# Designing an antibody Fv against a bacterial DUF2442 domain-containing protein

Target: MIRRIQKFEALPELQLFVRFDDGKAVVYDVLDDVRDIPSYAPLETVPGLFAQVQLDQSRTCVFWNEDIDLPSDVIYDFGREVSDSTTSIES

Starting Fv, with VH and VL each numbered sequentially: VH: QVQLQESGPGLVKPSETLSVTCTVSGGSISDIIDIWGWIRQPPGKGLEWIGSIYVFGVTWYNPSLKSRVTISVDTSKNQFSLKLSSVTAADTAVYYCARGEFDSDSFAGSGSDGYFQHWGQGTLVTVSS VL: DIQMTQSPSTLSASVGDSVTITCRASQSINNFLAWYQQKPGKAPKLLIYKASSLESGVPSRFSGSGSGTEFTLTISSLQPDDFATYYCQQSFDFTLTFGQGTKLEIK

A model of the two together, with the target as the first chain:
Amino acid sequence: MIRRIQKFEALPELQLFVRFDDGKAVVYDVLDDVRDIPSYAPLETVPGLFAQVQLDQSRTCVFWNEDIDLPSDVIYDFGREVSDSTTSIES
Amino acid sequence: QVQLQESGPGLVKPSETLSVTCTVSGGSISDIIDIWGWIRQPPGKGLEWIGSIYVFGVTWYNPSLKSRVTISVDTSKNQFSLKLSSVTAADTAVYYCARGEFDSDSFAGSGSDGYFQHWGQGTLVTVSS
Amino acid sequence: DIQMTQSPSTLSASVGDSVTITCRASQSINNFLAWYQQKPGKAPKLLIYKASSLESGVPSRFSGSGSGTEFTLTISSLQPDDFATYYCQQSFDFTLTFGQGTKLEIK
Repeated sequence: MIRRIQKFEALPELQLFVRFDDGKAVVYDVLDDVRDIPSYAPLETVPGLFAQVQLDQSRTCVFWNEDIDLPSDVIYDFGREVSDSTTSIES
Repeated sequence: QVQLQESGPGLVKPSETLSVTCTVSGGSISDIIDIWGWIRQPPGKGLEWIGSIYVFGVTWYNPSLKSRVTISVDTSKNQFSLKLSSVTAADTAVYYCARGEFDSDSFAGSGSDGYFQHWGQGTLVTVSS
Repeated sequence: DIQMTQSPSTLSASVGDSVTITCRASQSINNFLAWYQQKPGKAPKLLIYKASSLESGVPSRFSGSGSGTEFTLTISSLQPDDFATYYCQQSFDFTLTFGQGTKLEIK
């Protein structure tokens, strides 16, 4: 299943809000990636870089520059699901 | 139209905890991407951002106040609240609650869209011994 | 923290004048700047966001420009209702900061 991103927001403390076309919404913590991937250090150390996140044309990847990106399926699978809705979820 | 109204104690003694609550009417606090903020203004002085919260519990605080600040949201009451501990006379201010509605761009994130379209009328809290 | 410095601190002008208020950032904030108007005893009101975008319901005599470190708010053809205090606010960082304010007074 291709996980297309409908909407996304940079949040404080290296977190991303992401809502997918299927209605799932997550908060994804990028800090683990920064700790594990040395080339991601600029997300923490370069002022304003994290907030400049962009979505690729296919809506399957967010990116900050040529060296730092994050695939939608990783965000979908490892993000913490969030909702303000009490509507039942049917799978 | 969304309306915000602060309610607070008016007077707080030094070293105690200042508590202000913002009640939202004419709309719901449950929009997951809106940001809810607290801003204060000492009498005759400028504006100071205290902190903000998303409804899903992510918070961010002014570093100068972070050790003393807690912001929380209660969606069942359509309210969000500020607690500021260990107050001094320097914490005397009008306290405003505010709502930021983030613009959705399909290909660019918020880019730090931390500006506030809706404000309460403010409530004065005086810290006096 | 990103420091925002407004100039002038106080500005005197007459109805019908055009005025410019300046806001400088201590580092580049791209276009992540908002302008607010505040009248005595009232909450701030958003005028401009993203440096130059006019908030809905705000008269077109208000305009914003700039990027990077230097920004301006211009009010053309001042009306009596425009005499107020104006604040800039950056949102480039998650730690939000305001300028110290510019009071626009009637001459």

All structures and binding effects here came from calculation, not from experiment.

## CDR-H1, CDR-H2 and the surface around target F17

VH I32L+I33L+F102D was predicted to stabilize the complex relative to the starting Fv. VH L32 kept the contacts with target F17, S83 and D84, while VH L33 added target E9 to K7 and F17. VH D102 replaced a phenyl ring against target E9 with a salt bridge to target K7, a plausible fit for this charged patch. CDR-H3 lost backbone hydrogen bonds to target V53 and L55. No single mutation could be credited, and all three were carried forward in the new incumbent.

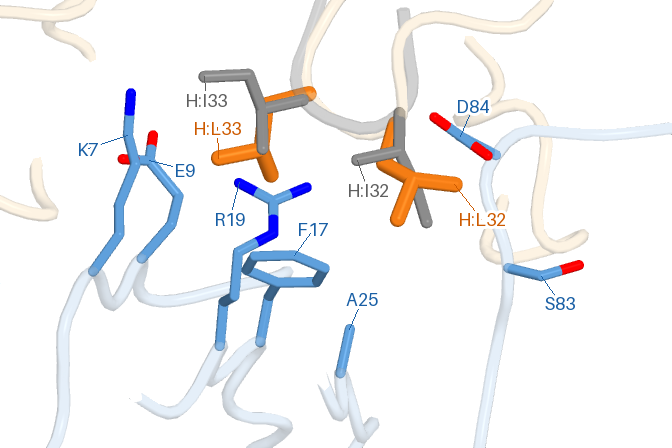
VH I32L+I33L near target K7, E9, F17, S83 and D84, with old side chains gray, new ones orange and target residues blue. In every panel, a dashed line is a polar contact in that particular model; the description keeps to bonds found in a majority of the models.

VH F56L was disfavored by the calculation. The phenylalanine had spanned a hydrophobic patch of target L11, F17, V27 and V82, but leucine reached only F17. The pose shifted, and VH L32 lost its packing too. The smaller side chain probably could not fill the site, and the incumbent stayed.

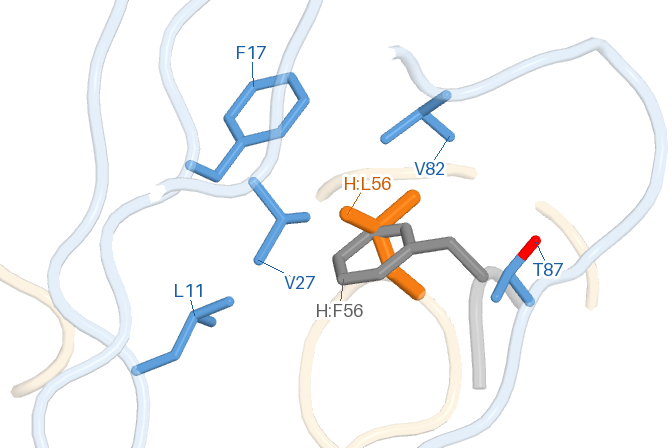
VH F56L with target L11, F17, V27 and V82.

VH D31N made no appreciable predicted difference and was not kept. Although the pose moved, neither residue held a steady contact with the target, which may explain why removing the charge mattered so little.

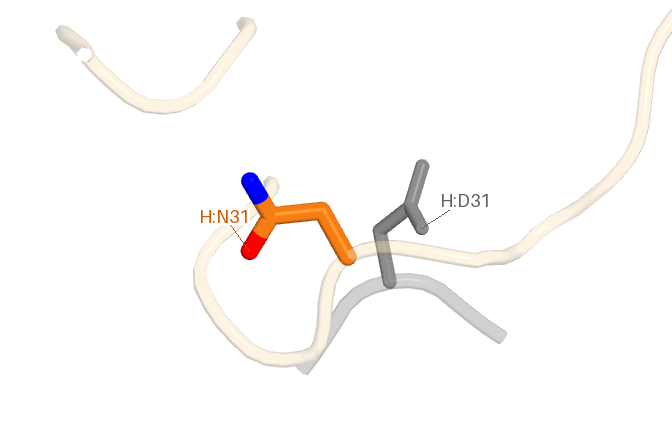
VH D31N, with no target residue close enough to draw.

VH L33V+F107V+A108K gave a predicted loss and was dropped. The shorter VH V33 still met target E9 and F17 but no longer reached K7. VH V107 lay against target L55, where the phenylalanine had met F8, and VH K108 only grazed target F8 without finding an acidic partner. Reduced packing was a possible cause.

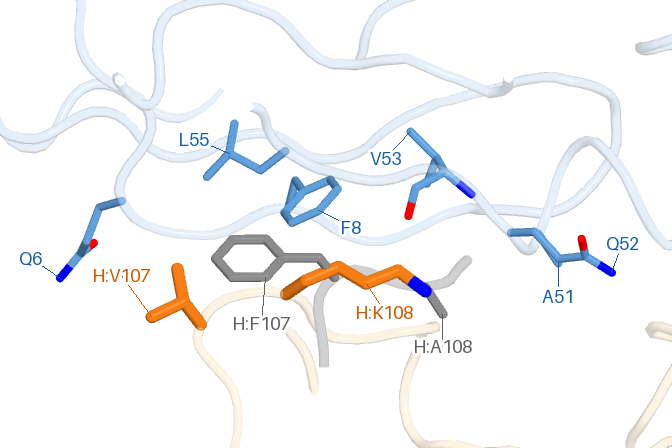
VH F107V+A108K near target F8, V53 and L55, with the old binder laid onto the new pose.

VH F56I was predicted to destabilize the complex. Isoleucine retained only target V82 from the hydrophobic patch, and new contacts from VH Y54 to target P12 and VH W60 to target E13 evidently did not compensate. As with leucine, hydrophobicity without the ring's breadth seemed insufficient, so VH F56 remained.

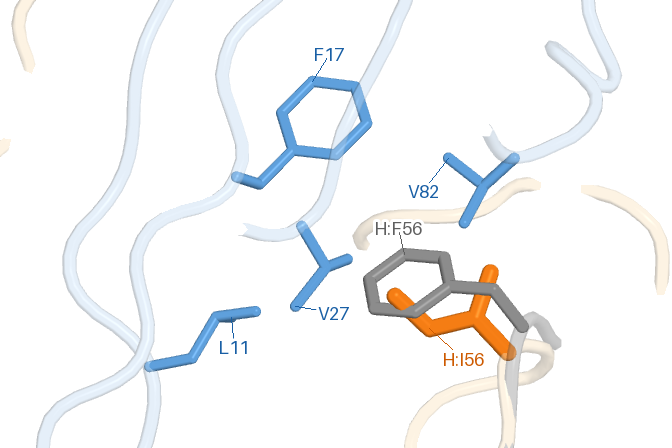
VH F56I with target L11, F17, V27 and V82.

## The CDRs along target K7 to P12

The calculation was indifferent to VH S112T, which was not adopted. Serine had only brushed target E9, and threonine made no lasting contact, so little was at stake.

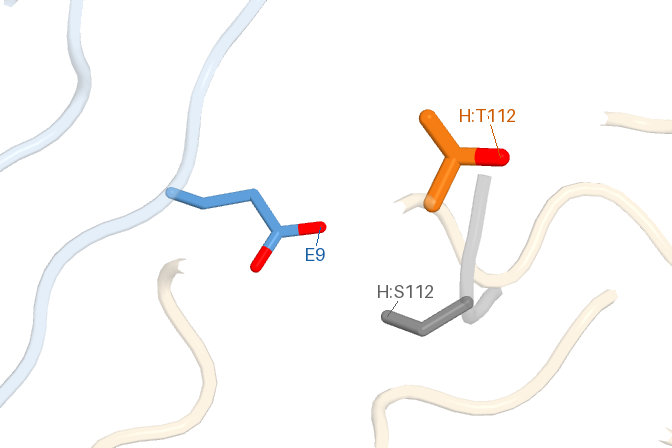
VH S112T beside target E9.

VH L33Y+S112N together with VL F94I produced a large predicted loss and was discarded. No reliable pose emerged, so the new contacts could not be read. Tyrosine may have crowded the space VH L33 occupied against target K7, E9 and F17, or isoleucine may have poorly replaced the VL F94 ring on target A10, L11 and P12.

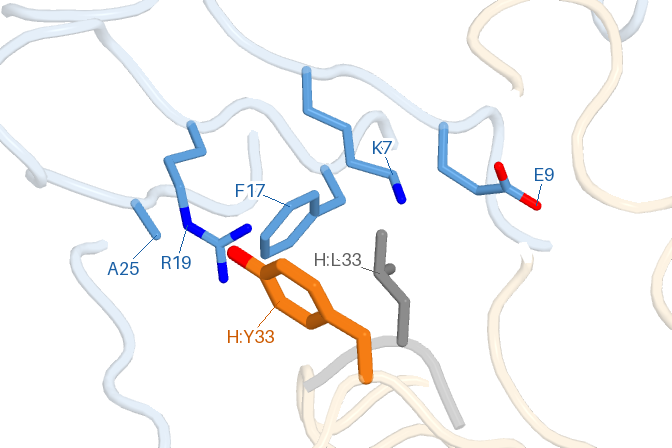
VH L33Y near target K7, E9 and F17, with the variant laid onto the incumbent's pose.

The calculation disfavored VH S30R+L33I+A108Q, leaving the incumbent in place. VH R30 gained hydrogen bonds to target T87, but through its backbone, which requires no arginine. VH I33 lost target E9, and VH Q108 only skimmed target F8 and V53. In the shifted pose, VH L32 left target S83 and VH F56 left target L11, losses that may have outweighed the new bonds.

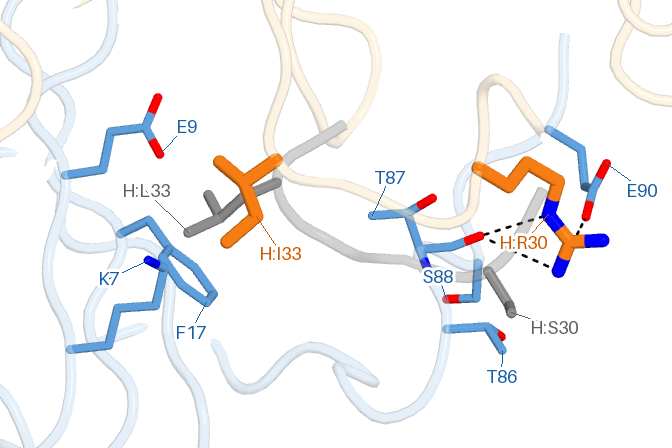
VH S30R+L33I with target K7, E9, F17 and T87.

VH D102N was neutral in the prediction, and the aspartate was retained. The salt bridge to target K7 became a hydrogen bond, while a like-charge approach between VH D113 and target E9 disappeared. These changes may have offset each other, or a polar partner for target K7 may simply have been enough.

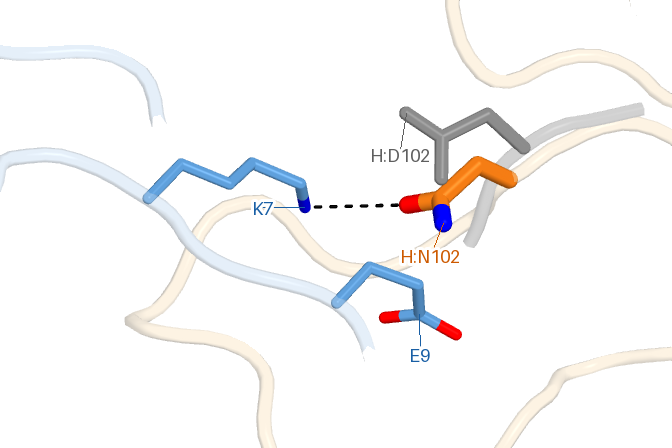
VH D102N with target K7 and E9.

VH Y61K+F107L+S112G brought a predicted gain and became the incumbent. VH K61 hydrogen-bonded to the backbone of target S91, where tyrosine had had no steady contact. VH L107 exchanged the phenylalanine's packing on target F8 for a hydrogen bond between their backbones, and the backbone of VH G112 bonded to target E9. The pose shifted, and VH S30 met target D84. A smaller leucine and a flexible glycine may have helped CDR-H3 settle along the target strand, though no mutation was tested alone.

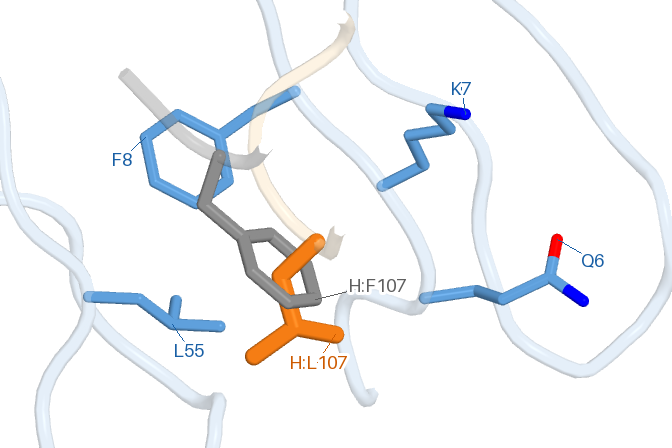
VH F107L with target Q6, K7, F8 and L55.

VH L33K+V58L+G109D was predicted to destabilize the complex severely and was set aside. It yielded no trustworthy pose, so any explanation was tentative. The mutations put a charge at VH 33, which had faced target K7, E9 and F17, enlarged VH 58 beside target L11 and P12, and added an acidic side chain to a glycine whose backbone had paired with target F8.

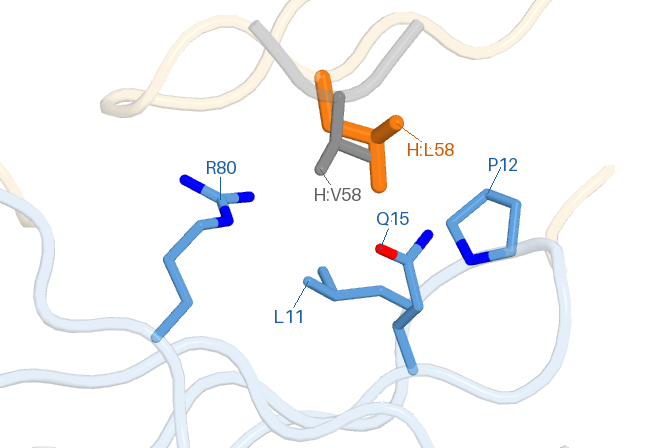
VH V58L near target L11, P12 and Q15.

VH S30D+D102Y with VL F94V was strongly disfavored by the calculation and went no further. VH D30 only grazed target D84, where serine had packed, perhaps because the two acids repelled. VH Y102 lay against target K7 and E9 but gave up the salt bridge, and VL V94 kept target P12 while losing L11. Since VH D102N had been tolerated, the missing charge alone seemed an unlikely explanation.

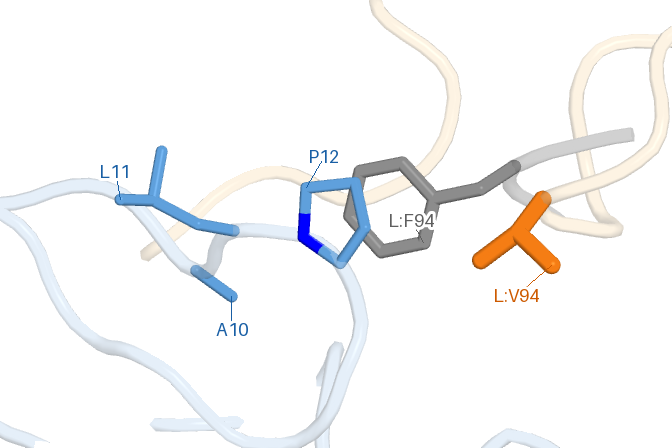
VL F94V with target A10, L11 and P12.

## CDR-H3 and its neighbors around target F8 and E9

A predicted loss followed from VH Y54L+L107F+G111Y, so the incumbent stood. VH L54 still met target L11, and VH Y111 packed against target A51, where glycine had only brushed E9. VH F107 contacted target Q6, L55 and R59 but lacked the backbone bond to F8. The added aromatic packing apparently did not make up for that pairing, although the mutations could not be separated.

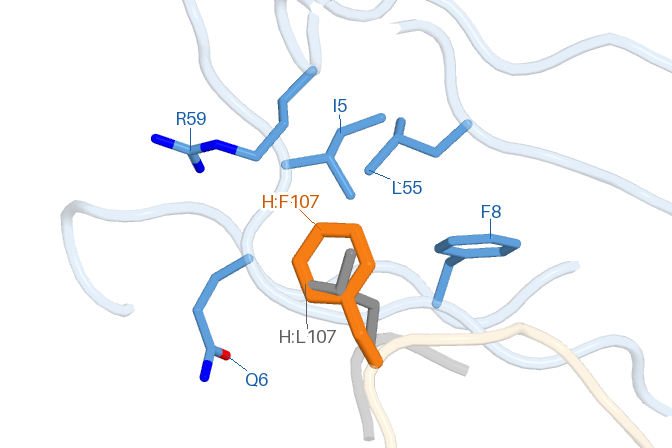
VH L107F with target Q6, F8, L55 and R59.

VH L33F+F56Y+L107Y resulted in a large predicted loss and was not kept. VH F33 extended its contacts to target F8 and R19, but VH Y56 lost target V82, possibly because its hydroxyl suited the hydrophobic patch poorly. VH Y107 gave up the backbone bond to target F8 and made only glancing contacts. VH S30, L32 and V58 also lost some packing, suggesting that the extra bulk disturbed the fit.

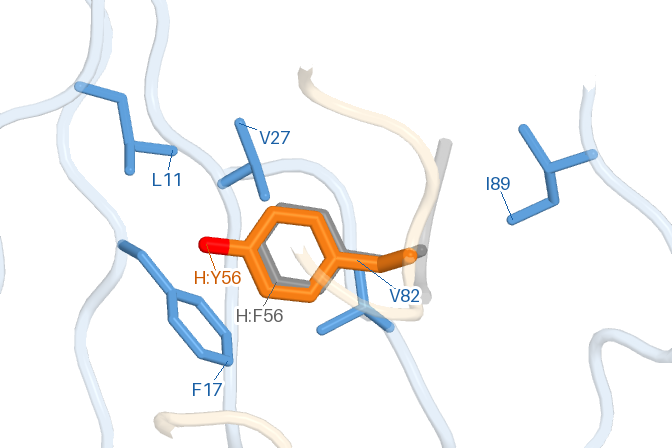
VH F56Y with target L11, F17, V27 and V82.

VH G114F was favored by the calculation and became the incumbent. Glycine had made no steady contact, and the new ring scarcely reached target E9, so direct contact did not explain the gain. VL F92 picked up target P47 and VL F94 picked up target A10, while VH V58 lost target P12. The ring may have acted indirectly by shaping CDR-H3 and the neighboring loops.

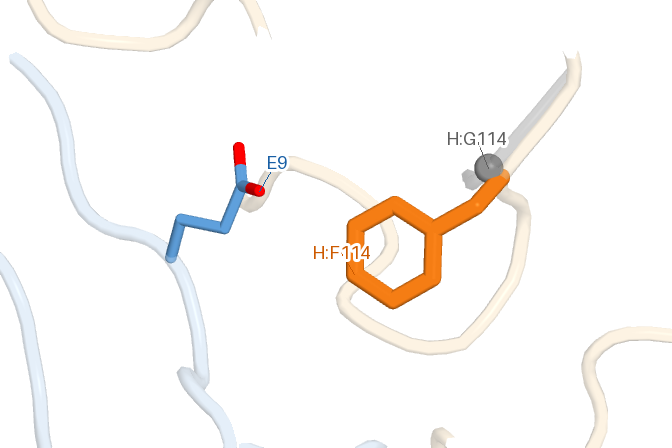
VH G114F beside target E9.

## The complex as a whole

The best design carried VH I32L+I33L+Y61K+F102D+F107L+S112G+G114F, with VL unchanged. It showed a large predicted gain over the start and had a confidently modelled interface.

Final Fv: VH: QVQLQESGPGLVKPSETLSVTCTVSGGSISDLLDIWGWIRQPPGKGLEWIGSIYVFGVTWKNPSLKSRVTISVDTSKNQFSLKLSSVTAADTAVYYCARGEDDSDSLAGSGGDFYFQHWGQGTLVTVSS VL: DIQMTQSPSTLSASVGDSVTITCRASQSINNFLAWYQQKPGKAPKLLIYKASSLESGVPSRFSGSGSGTEFTLTISSLQPDDFATYYCQQSFDFTLTFGQGTKLEIK

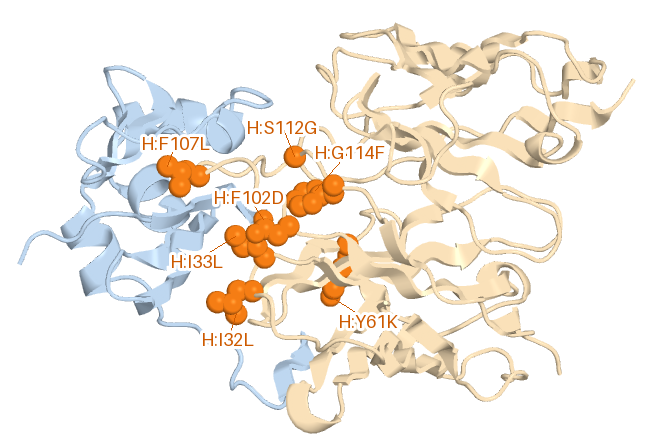
The final complex, with the target pale blue, the binder pale orange and side chains that differ from the start as orange spheres.

The predictions favored broad hydrophobic coverage of target L11, F17, V27 and V82. Phenylalanine at VH 56 had the clearest support, since leucine and isoleucine each lost ground as single mutations. Leucines at VH 32 and 33 flanked target F17, while VH Y54, V58 and W60 and VL F94 covered the stretch around target L11 and P12. Every variant that replaced VH L33 or VL F94 was disfavored, though all carried other mutations.

Along target K7 to E9, the predictions favored polar and backbone contacts: aspartate or asparagine at VH 102 for target K7, and VH L107 and G109 pairing with the backbone of target F8. Phenylalanine was preferred to glycine at VH 114 despite little direct contact. The final model also paired VH framework residues I71, V73 and T75 with the target's C-terminal strand, contacts that no variant tested directly.

The calculations argued most directly against smaller aliphatic residues at VH 56. More tentatively, they argued against aromatic or charged residues at VH 33, rings at VH 107 that might disrupt backbone pairing, a smaller side chain at VL 94, and an acid at VH 30 facing target D84.